A histidine set in a loop, with an arginine and a second histidine nearby, distinguishes the site considered here on the mannitol-specific phosphotransferase enzyme IIA component. Beside this polar cluster lies a more hydrophobic surface of methionine, leucine and alanine side chains. All structures and outcomes described below are computed, and none has been measured.

The target sequence is: MSKVLNENNIFLGLDSVSKEEAITLAGRKLVENGYVKEEYIPAMLEREKVMTTYMGMGVAIPHGVNEAKKEILSSGIVILQFPNGIDFDGEKAYLLIGIAGVGDEHLEILSNIAVVLDDDLTERLKNSNDKQAFMEAFAN

The starting design, a 65-residue minibinder, is: ETLEELERRIDRIENRFASVVRSLRRHYRENPKGFSREQLERFIAFMRQDTEMEIESARREFAAQ

Modelled complex:
Amino acid sequence: MSKVLNENNIFLGLDSVSKEEAITLAGRKLVENGYVKEEYIPAMLEREKVMTTYMGMGVAIPHGVNEAKKEILSSGIVILQFPNGIDFDGEKAYLLIGIAGVGDEHLEILSNIAVVLDDDLTERLKNSNDKQAFMEAFAN
Amino acid sequence: ETLEELERRIDRIENRFASVVRSLRRHYRENPKGFSREQLERFIAFMRQDTEMEIESARREFAAQ
């Protein structure tokens, strides 16, 4: 249901921090938007340790381990833009898309993100100061 | 939950994953300017890992009942 992105889900111009701090921040924004309980944040850090959520194209998709699905209140995403990048073990992520998916919506959200992204889009969005550009890119 | 119910639940999880992968592969074939084959396989690997974790969670719940 949170397939429609709005200004409250988009955080631009963030300073580079550690991978763990960036994932924690994405989780806090998911909490602030009412998508997850605070207990979801450590689960997101656990998930990154299992296998990185850096997916290529300058994008990471932090989300929690399956056991933490009970901490999800409703489906939604947040987008955090780090113009100077976050180091994901040697790769730079300029966009972190924090994901909360209820039930079957999790894979659907991942698939919808996948079909939108490419290197050209990430390059444009990492330099954008306009939340509208993000909303237009992920509106579909 | 019975063993048969667990197996059906796991089948549903696997079928959902297979369906999403088929849709994503179709999108890749129909939209070659979108993302590379390498990125397609990375997306699939993400989804596979999450699916395997869901199945493991289901088996652990069954074992703990």
């Amino acid at each position: 249901m949170s397939k429609v992105l709005n200004e409250n889900n988009i955080f631009l111009g963030l300073d580079s921090v550690s991978k763990e701090e960036a994932i924690t921040l994405a989780g806090r924004k998911l909490v602030e938007n009412g998508y997850v309980k605070e207990e979801y944040i450590p689960a997101m850090l656990e998930r990154e340790k299992v296998m990185t959520t850096y997916m290529g194209m300058g994008v990471a998709i932090p989300h929690g381990v399956n056991e933490a699905k009970k901490e999800i209140l409703s489906s939604g995403i947040v987008i955090l833009q780090f113009p100077n990048g976050i180091d994901f073990d040697g790769e730079k992520a300029y966009l972190l898309i924090g994901i909360a998916g209820v039930g079957d919506e999790h894979l659907e959200i991942l698939s919808n993100i996948a079909v939108v992204l490419d290197d050209d889009l990430t390059e444009r969005l990492k330099n954008s100061n306009d939340k509208q550009a993000f909303m237009e890119a992920f509106a579909n | 939950e019975t063993l048969e119910e667990l197996e059906r639940r796991i089948d549903r999880i696997e079928n959902r994953f297979a369906s999403v992968v088929r849709s994503l592969r179709r999108h890749y074939r129909e939209n070659p300017k979108g993302f590379s084959r390498e990125q397609l396989e990375r997306f699939i690997a993400f989804m596979r890992q999450d699916t395997e974790m869901e199945i493991e969670s289901a088996r652990r719940e069954f074992a703990a009942q």

The binder meets the target mainly through its second helix, with further contacts from the first helix and the connecting loop. Each variant is made from, and compared with, the best design so far, called the reference. Its swaps are carried forward only if it ranks higher.

The swap p.Phe43Ile, in the second helix, leaves the ranking essentially unchanged. Isoleucine rests against the target's Met55 and Ala114 just as phenylalanine does, so these contacts appear not to need a ring. The starting design remains the reference.

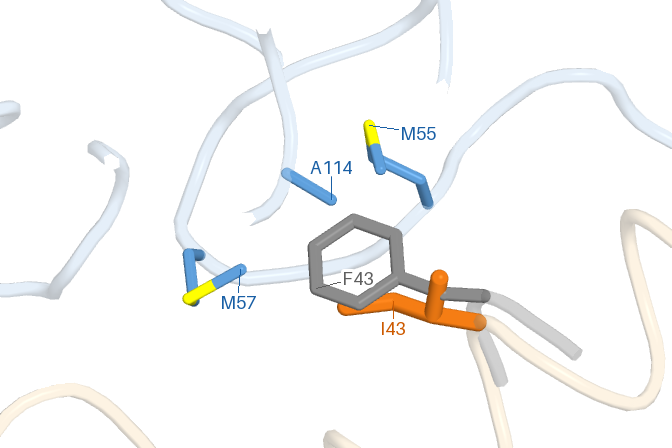
The swap p.Phe43Ile, with the old side chain in gray, the new one in orange, and target Met55, Met57 and Ala114 in blue. Throughout, dashed lines are the polar contacts of just the one model drawn; a bond that most other predictions lack is treated as absent in the text.

With p.Met53Glu, further along that helix, the modelled interface improves. Methionine lies against target Arg47 and Val65, whereas glutamate contacts Asn66 and hydrogen-bonds to its backbone. A polar partner probably suits this target loop better. Binder Met47 also gains contact with target Ser111, and the variant becomes the reference.

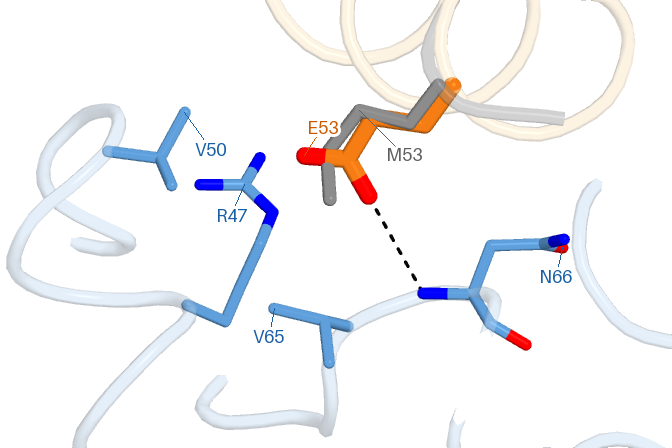
The swap p.Met53Glu beside target Arg47, Val50, Val65 and Asn66.

The pair p.Gln39Phe/p.Phe43Ile, early in the second helix, ranks lower. Phe39 adds target Met55 to glutamine's contact with Met57, while Ile43 keeps Met55 and Ala114 but loses the Met57 contact that Phe43 makes in this reference. The comparison cannot separate the two effects.

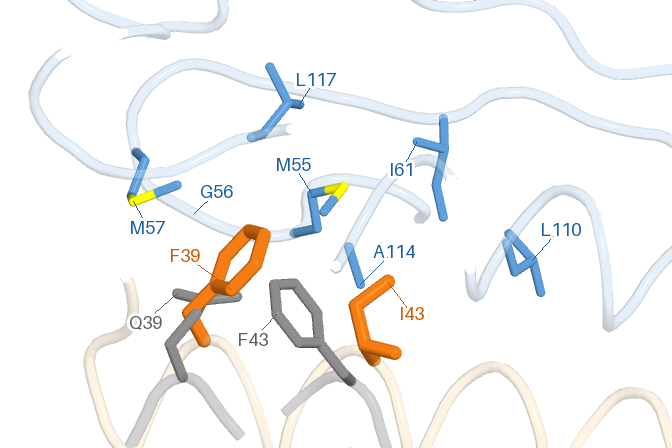
The swaps p.Gln39Phe/p.Phe43Ile among target residues including Met55, Met57 and Ala114.

Alone, p.Gln39Phe also ranks lower. The ring spreads over target Met55, Gly56 and Met57, but binder Arg42 loses target Met55 and binder Met47 loses target Ser111. Such rearrangements may outweigh the contacts gained.

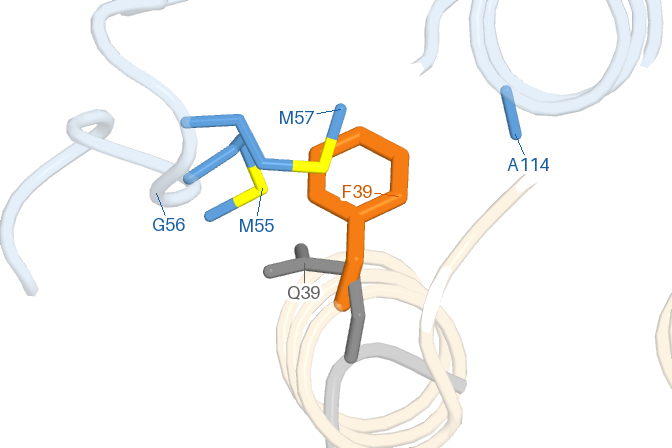
The swap p.Gln39Phe near target Met55, Gly56, Met57 and Ala114.

The modelled interface deteriorates with p.Gln39Met. Methionine reaches target Met55 as well as Met57, yet among other shifts binder Phe46 parts from target His63 and Leu110. In this setting, more hydrophobic contact at position 39 seems insufficient.

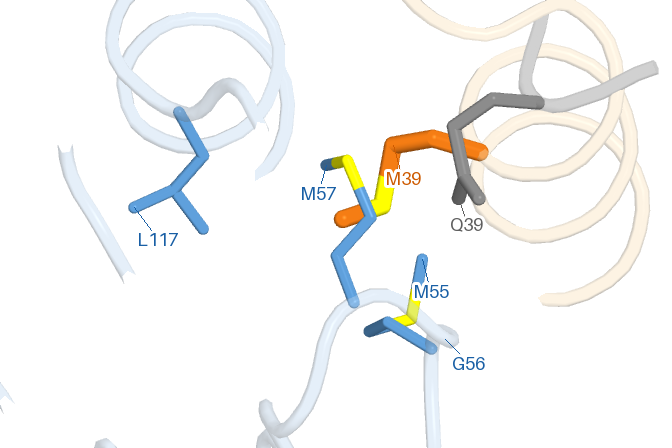
The swap p.Gln39Met with target Met55, Gly56, Met57 and Leu117.

In the first helix, p.Phe17Arg lowers the ranking. Phenylalanine sits against target Leu107, which arginine only grazes. A flexible, charged side chain is probably a poor cover for that leucine.

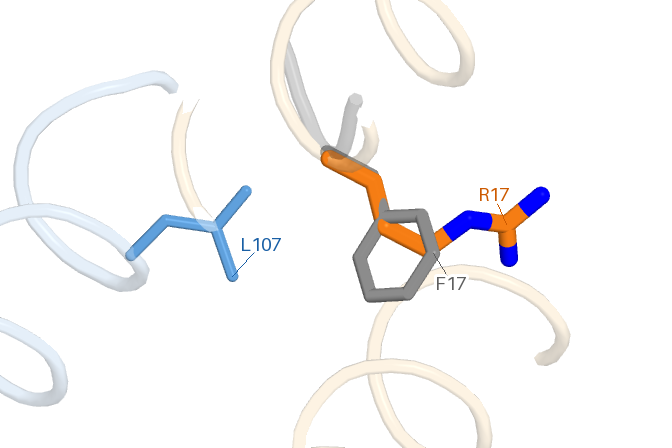
The swap p.Phe17Arg opposite target Leu107.

Late in the second helix, p.Arg60Leu ranks lower. Arginine makes a marginal contact with target Glu67, and leucine has no consistent partner. The cost may be a lost charge attraction, although so faint a contact is weak evidence.

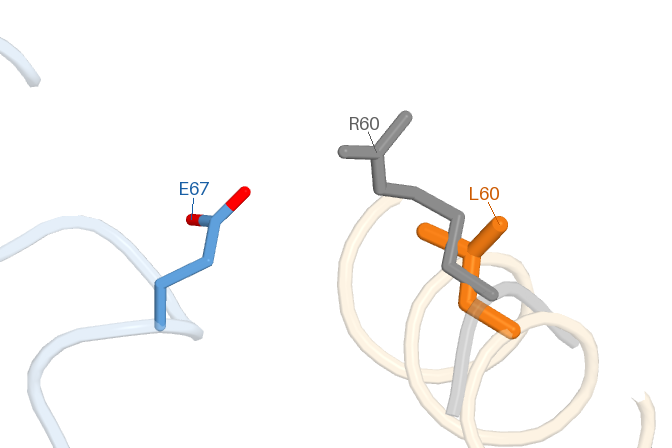
The swap p.Arg60Leu and target Glu67.

The second-helix swap p.Arg42Val ranks about level with the reference and is not kept. Valine gives up target Gly56 but still touches Met55, suggesting that a small nonpolar group can stand in for arginine here.

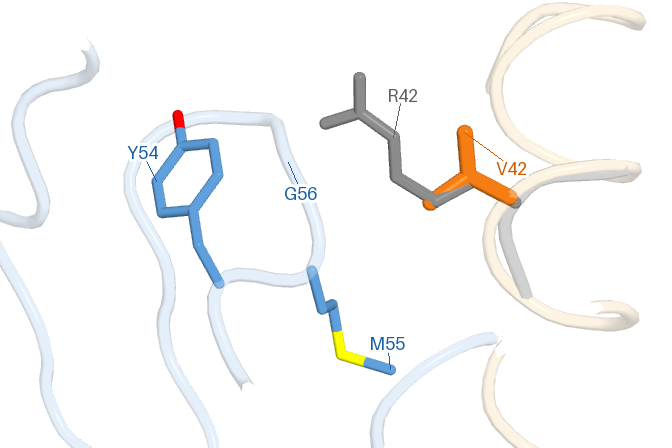
The swap p.Arg42Val beside target Tyr54, Met55 and Gly56.

Two turns along, p.Gln49Glu makes no appreciable difference, and the reference stands. Glutamate retains glutamine's contact with target Met51 and adds Val50. Neither nonpolar partner offers anything obvious to the new charge.

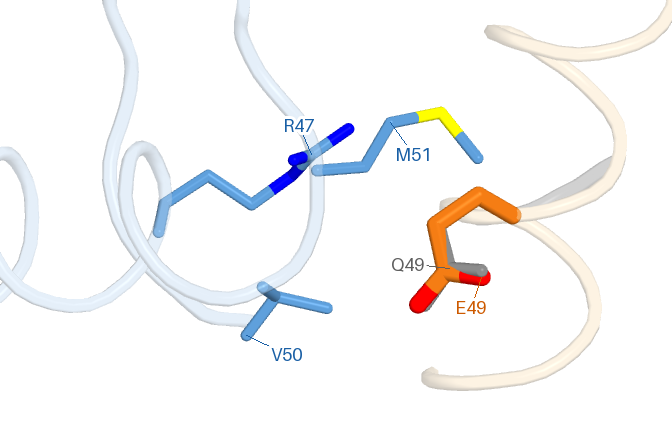
The swap p.Gln49Glu near target Arg47, Val50 and Met51.

At the adjacent position, p.Asp50Asn makes the modelled interface deteriorate sharply. Aspartate forms a salt bridge with target Arg47 and hydrogen-bonds to both His63 and His106. Asparagine hydrogen-bonds to Arg47 and His63, but loses His106 and the ion pair. Because the two side chains are similar in size, the carboxylate is probably what matters, and a new salt bridge from binder Glu53 to target Arg47 does not make up for it.

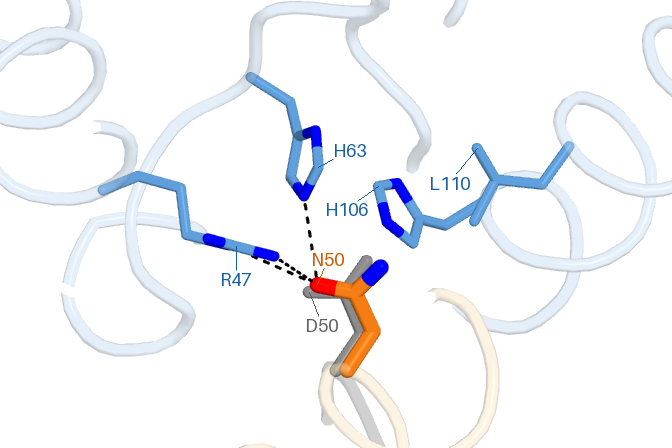
The swap p.Asp50Asn among target Arg47, His63, His106 and Leu110.

The variant p.Arg42Ser ranks lower. Serine holds neither of arginine's target partners, Met55 and Gly56, and binder Asp50 fits less closely against target His106. Set beside the valine result, this suggests that position 42 needs enough side chain to reach Met55.

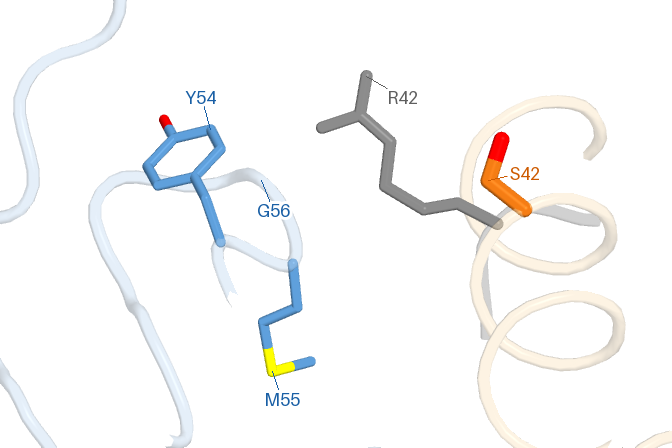
The swap p.Arg42Ser with target Tyr54, Met55 and Gly56.

With p.Val20Gly, in the first helix, the modelled interface deteriorates. Valine's contact with target Leu107 disappears, and binder Met47 loses target Leu110 and Ser111. Glycine may both leave a gap and loosen the helix.

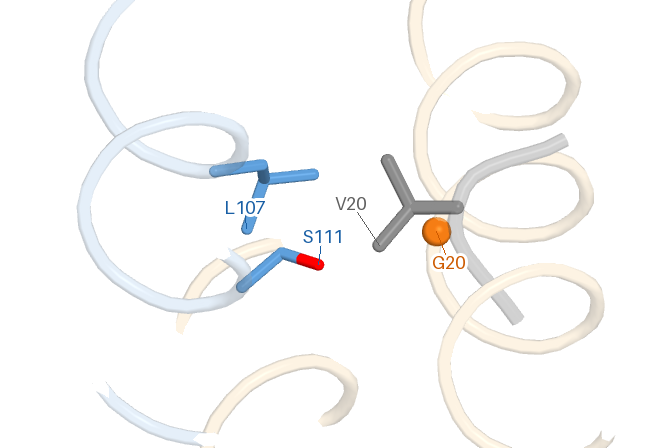
The swap p.Val20Gly opposite target Leu107 and Ser111.

The second-helix swap p.Glu54Asp ranks far lower. Glutamate simply rests against target Asn66, whereas aspartate hydrogen-bonds to it and forms a salt bridge with Lys69. These contacts do not explain the drop, though aspartate's lower helix propensity might contribute.

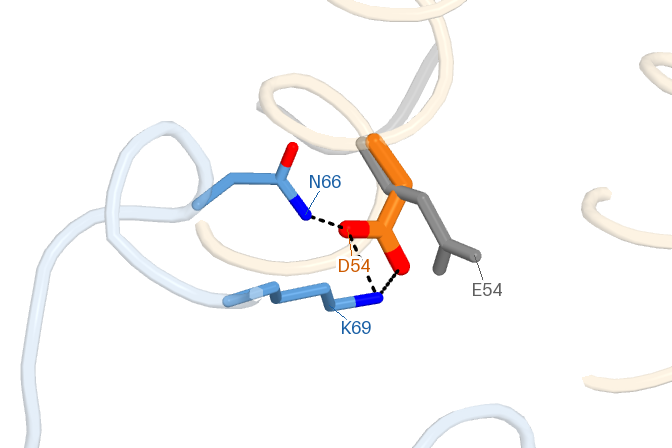
The swap p.Glu54Asp near target Asn66 and Lys69.

With p.Phe46Asn, in the middle of the second helix's binding face, the modelled interface improves greatly. Phenylalanine lies against target Thr53, Ile61, His63 and Leu110. Asparagine instead hydrogen-bonds to target Arg47 and the backbone of Thr52, while touching Met55. Further away, binder Gln39 gains a hydrogen bond to the backbone of target Gly56, and the backbones of binder Phe35 and target Leu117 pair up, although binder Glu54 and Ser57 release target Asn66. The small amide probably satisfies polar groups that a ring cannot, and may let the binder settle differently. Asn46 joins Glu53 in the reference.

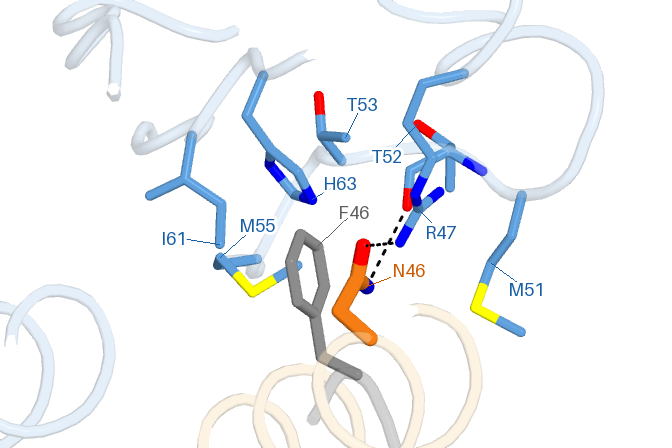
The swap p.Phe46Asn among target residues including Arg47, Thr52, Met55 and His63.

The first-helix variant p.Leu24Lys ranks much lower. Leucine contacts target Ser111, whereas lysine reaches Val115 and hydrogen-bonds to the backbones of Ala114 and Leu117. The binder shifts, and its Arg16 loses the salt bridge to target Asp104. The new hydrogen bonds seem to come at the expense of the first helix's placement.

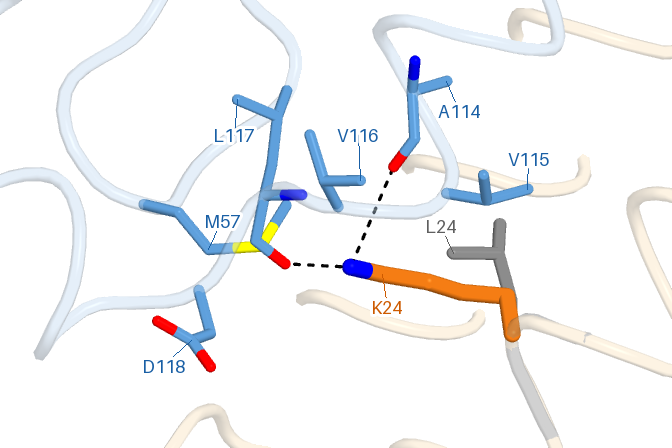
The swap p.Leu24Lys near target Ala114, Val115 and Leu117, with the old binder laid onto the new pose.

Together, the second-helix swaps p.Phe43Leu/p.Gln49Ile lower the ranking. Phe43 now touches target Met55, Ile61, Ile113, Ala114 and Leu117, of which leucine keeps only Met55. Ile49 retains glutamine's target partners, Arg47, Val50 and Met51. The recently gained hydrogen bonds to target Gly56 and Leu117 also vanish. Thinner packing at position 43 is a plausible cause, but neither swap is tested alone.

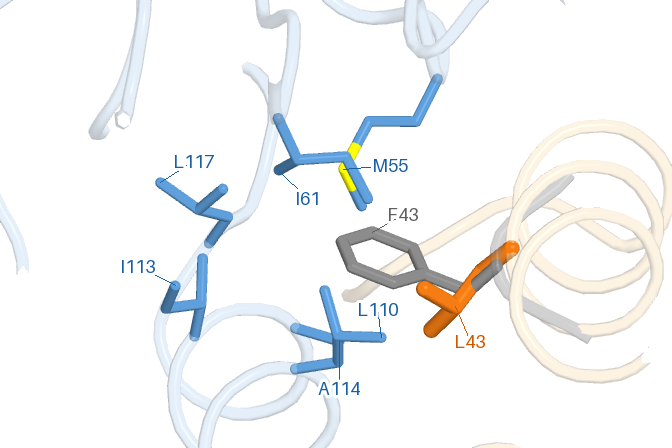
The swap p.Phe43Leu among target residues including Met55, Ile61, Ile113 and Leu117.

Applied to the current reference, p.Gln39Phe/p.Phe43Ile ranks higher. Phe39 gives up glutamine's hydrogen bond to target Gly56 but spans Met55, Met57, Ala114 and Leu117, taking over part of the surface that Phe43 covered. The smaller Ile43 sits against target Met55 and Leu110. The same pair ranks lower when position 46 is phenylalanine, so its benefit depends on Asn46, perhaps because the helix is seated differently. Both swaps are carried forward, and the credit belongs to the pair.

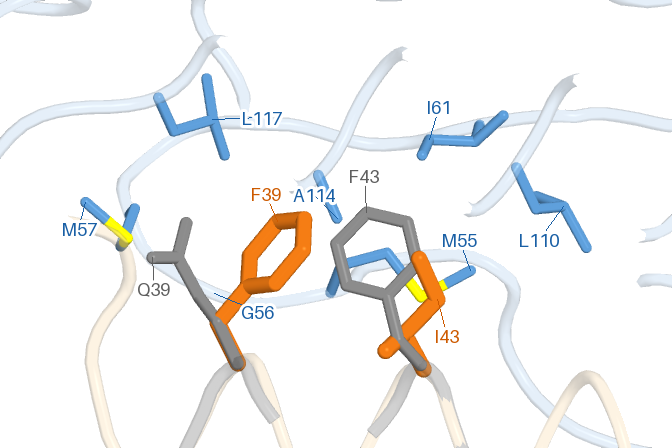
The swaps p.Gln39Phe/p.Phe43Ile among target residues including Met55, Met57, Leu110, Ala114 and Leu117.

The ranking holds steady with p.Val20Thr, which is not retained. Both side chains only brush target Leu107 and Ser111 from the first helix. Unlike glycine, threonine preserves valine's branched shape, which may be enough here.

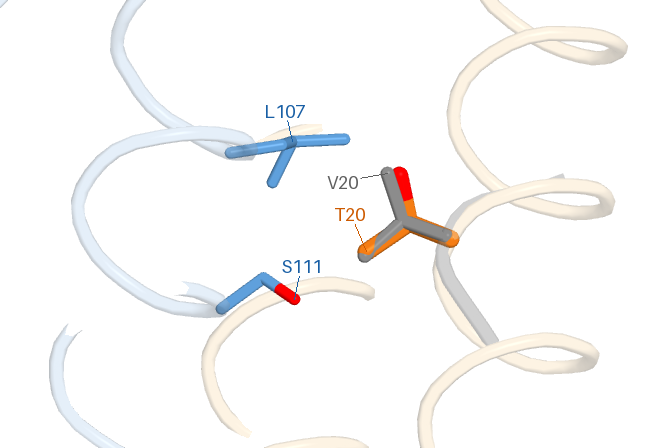
The swap p.Val20Thr opposite target Leu107 and Ser111.

With p.Arg42Phe, the modelled interface deteriorates. In this reference, arginine lies along target Tyr54 and Met55, hydrogen-bonds to the Tyr54 backbone and forms a salt bridge with Glu91. Phenylalanine offers only packing against Met55 and Gly56. Losing the polar contacts probably outweighs the removal of a close like-charge approach between binder Glu38 and target Glu91.

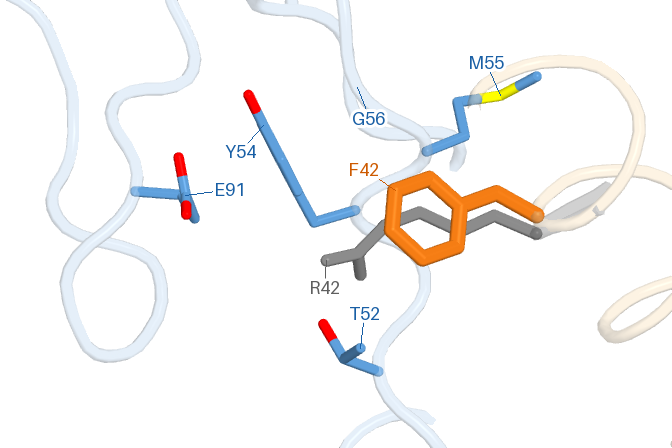
The swap p.Arg42Phe beside target Thr52, Tyr54, Met55, Gly56 and Glu91.

The best design overall carries p.Gln39Phe/p.Phe43Ile/p.Phe46Asn/p.Met53Glu. It ranks far higher than the starting design, and its interface is predicted with confidence.

Its sequence is: ETLEELERRIDRIENRFASVVRSLRRHYRENPKGFSREFLERIIANMRQDTEEEIESARREFAAQ

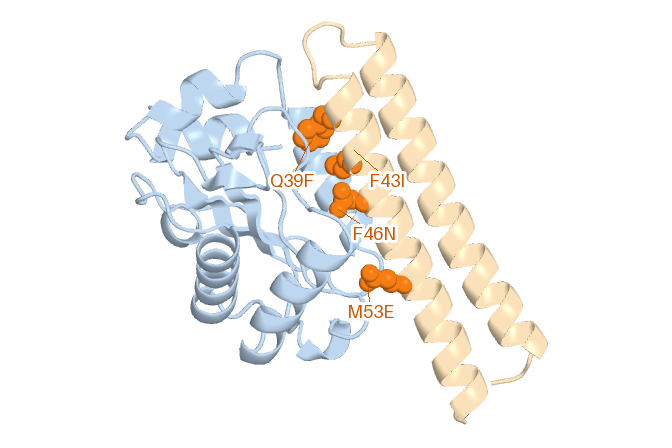
The final complex, with the target in pale blue, the binder in pale orange, and the side chains changed by p.Gln39Phe/p.Phe43Ile/p.Phe46Asn/p.Met53Glu as orange spheres.

Against this target, the predictions favor a second helix with a polar center. It presents aspartate at position 50 to target Arg47, His63 and His106, asparagine at 46 to Arg47 and the Thr52 backbone, and glutamate at 53 to the Asn66 backbone. Once Asn46 is present, phenylalanine at 39 together with isoleucine at 43 is favored over the target's hydrophobic patch of Met55, Met57, Leu110, Ala114 and Leu117. In that setting, arginine at 42 is preferred to phenylalanine and reaches target Tyr54 and Glu91. On the first helix, the models favor nonpolar residues at 17 and 24, facing target Leu107 and Ser111, and valine or threonine at 20, with binder Arg16 paired to target Asp104.

The predictions disfavor neutralizing binder Asp50, shortening Glu54, placing positive charge at 17 or 24, trimming position 20 to glycine or 42 to serine, and replacing Arg60 with leucine. They also suggest that added contacts do not ensure a higher rank, and that swaps rejected in one setting deserve another test after a neighboring position changes.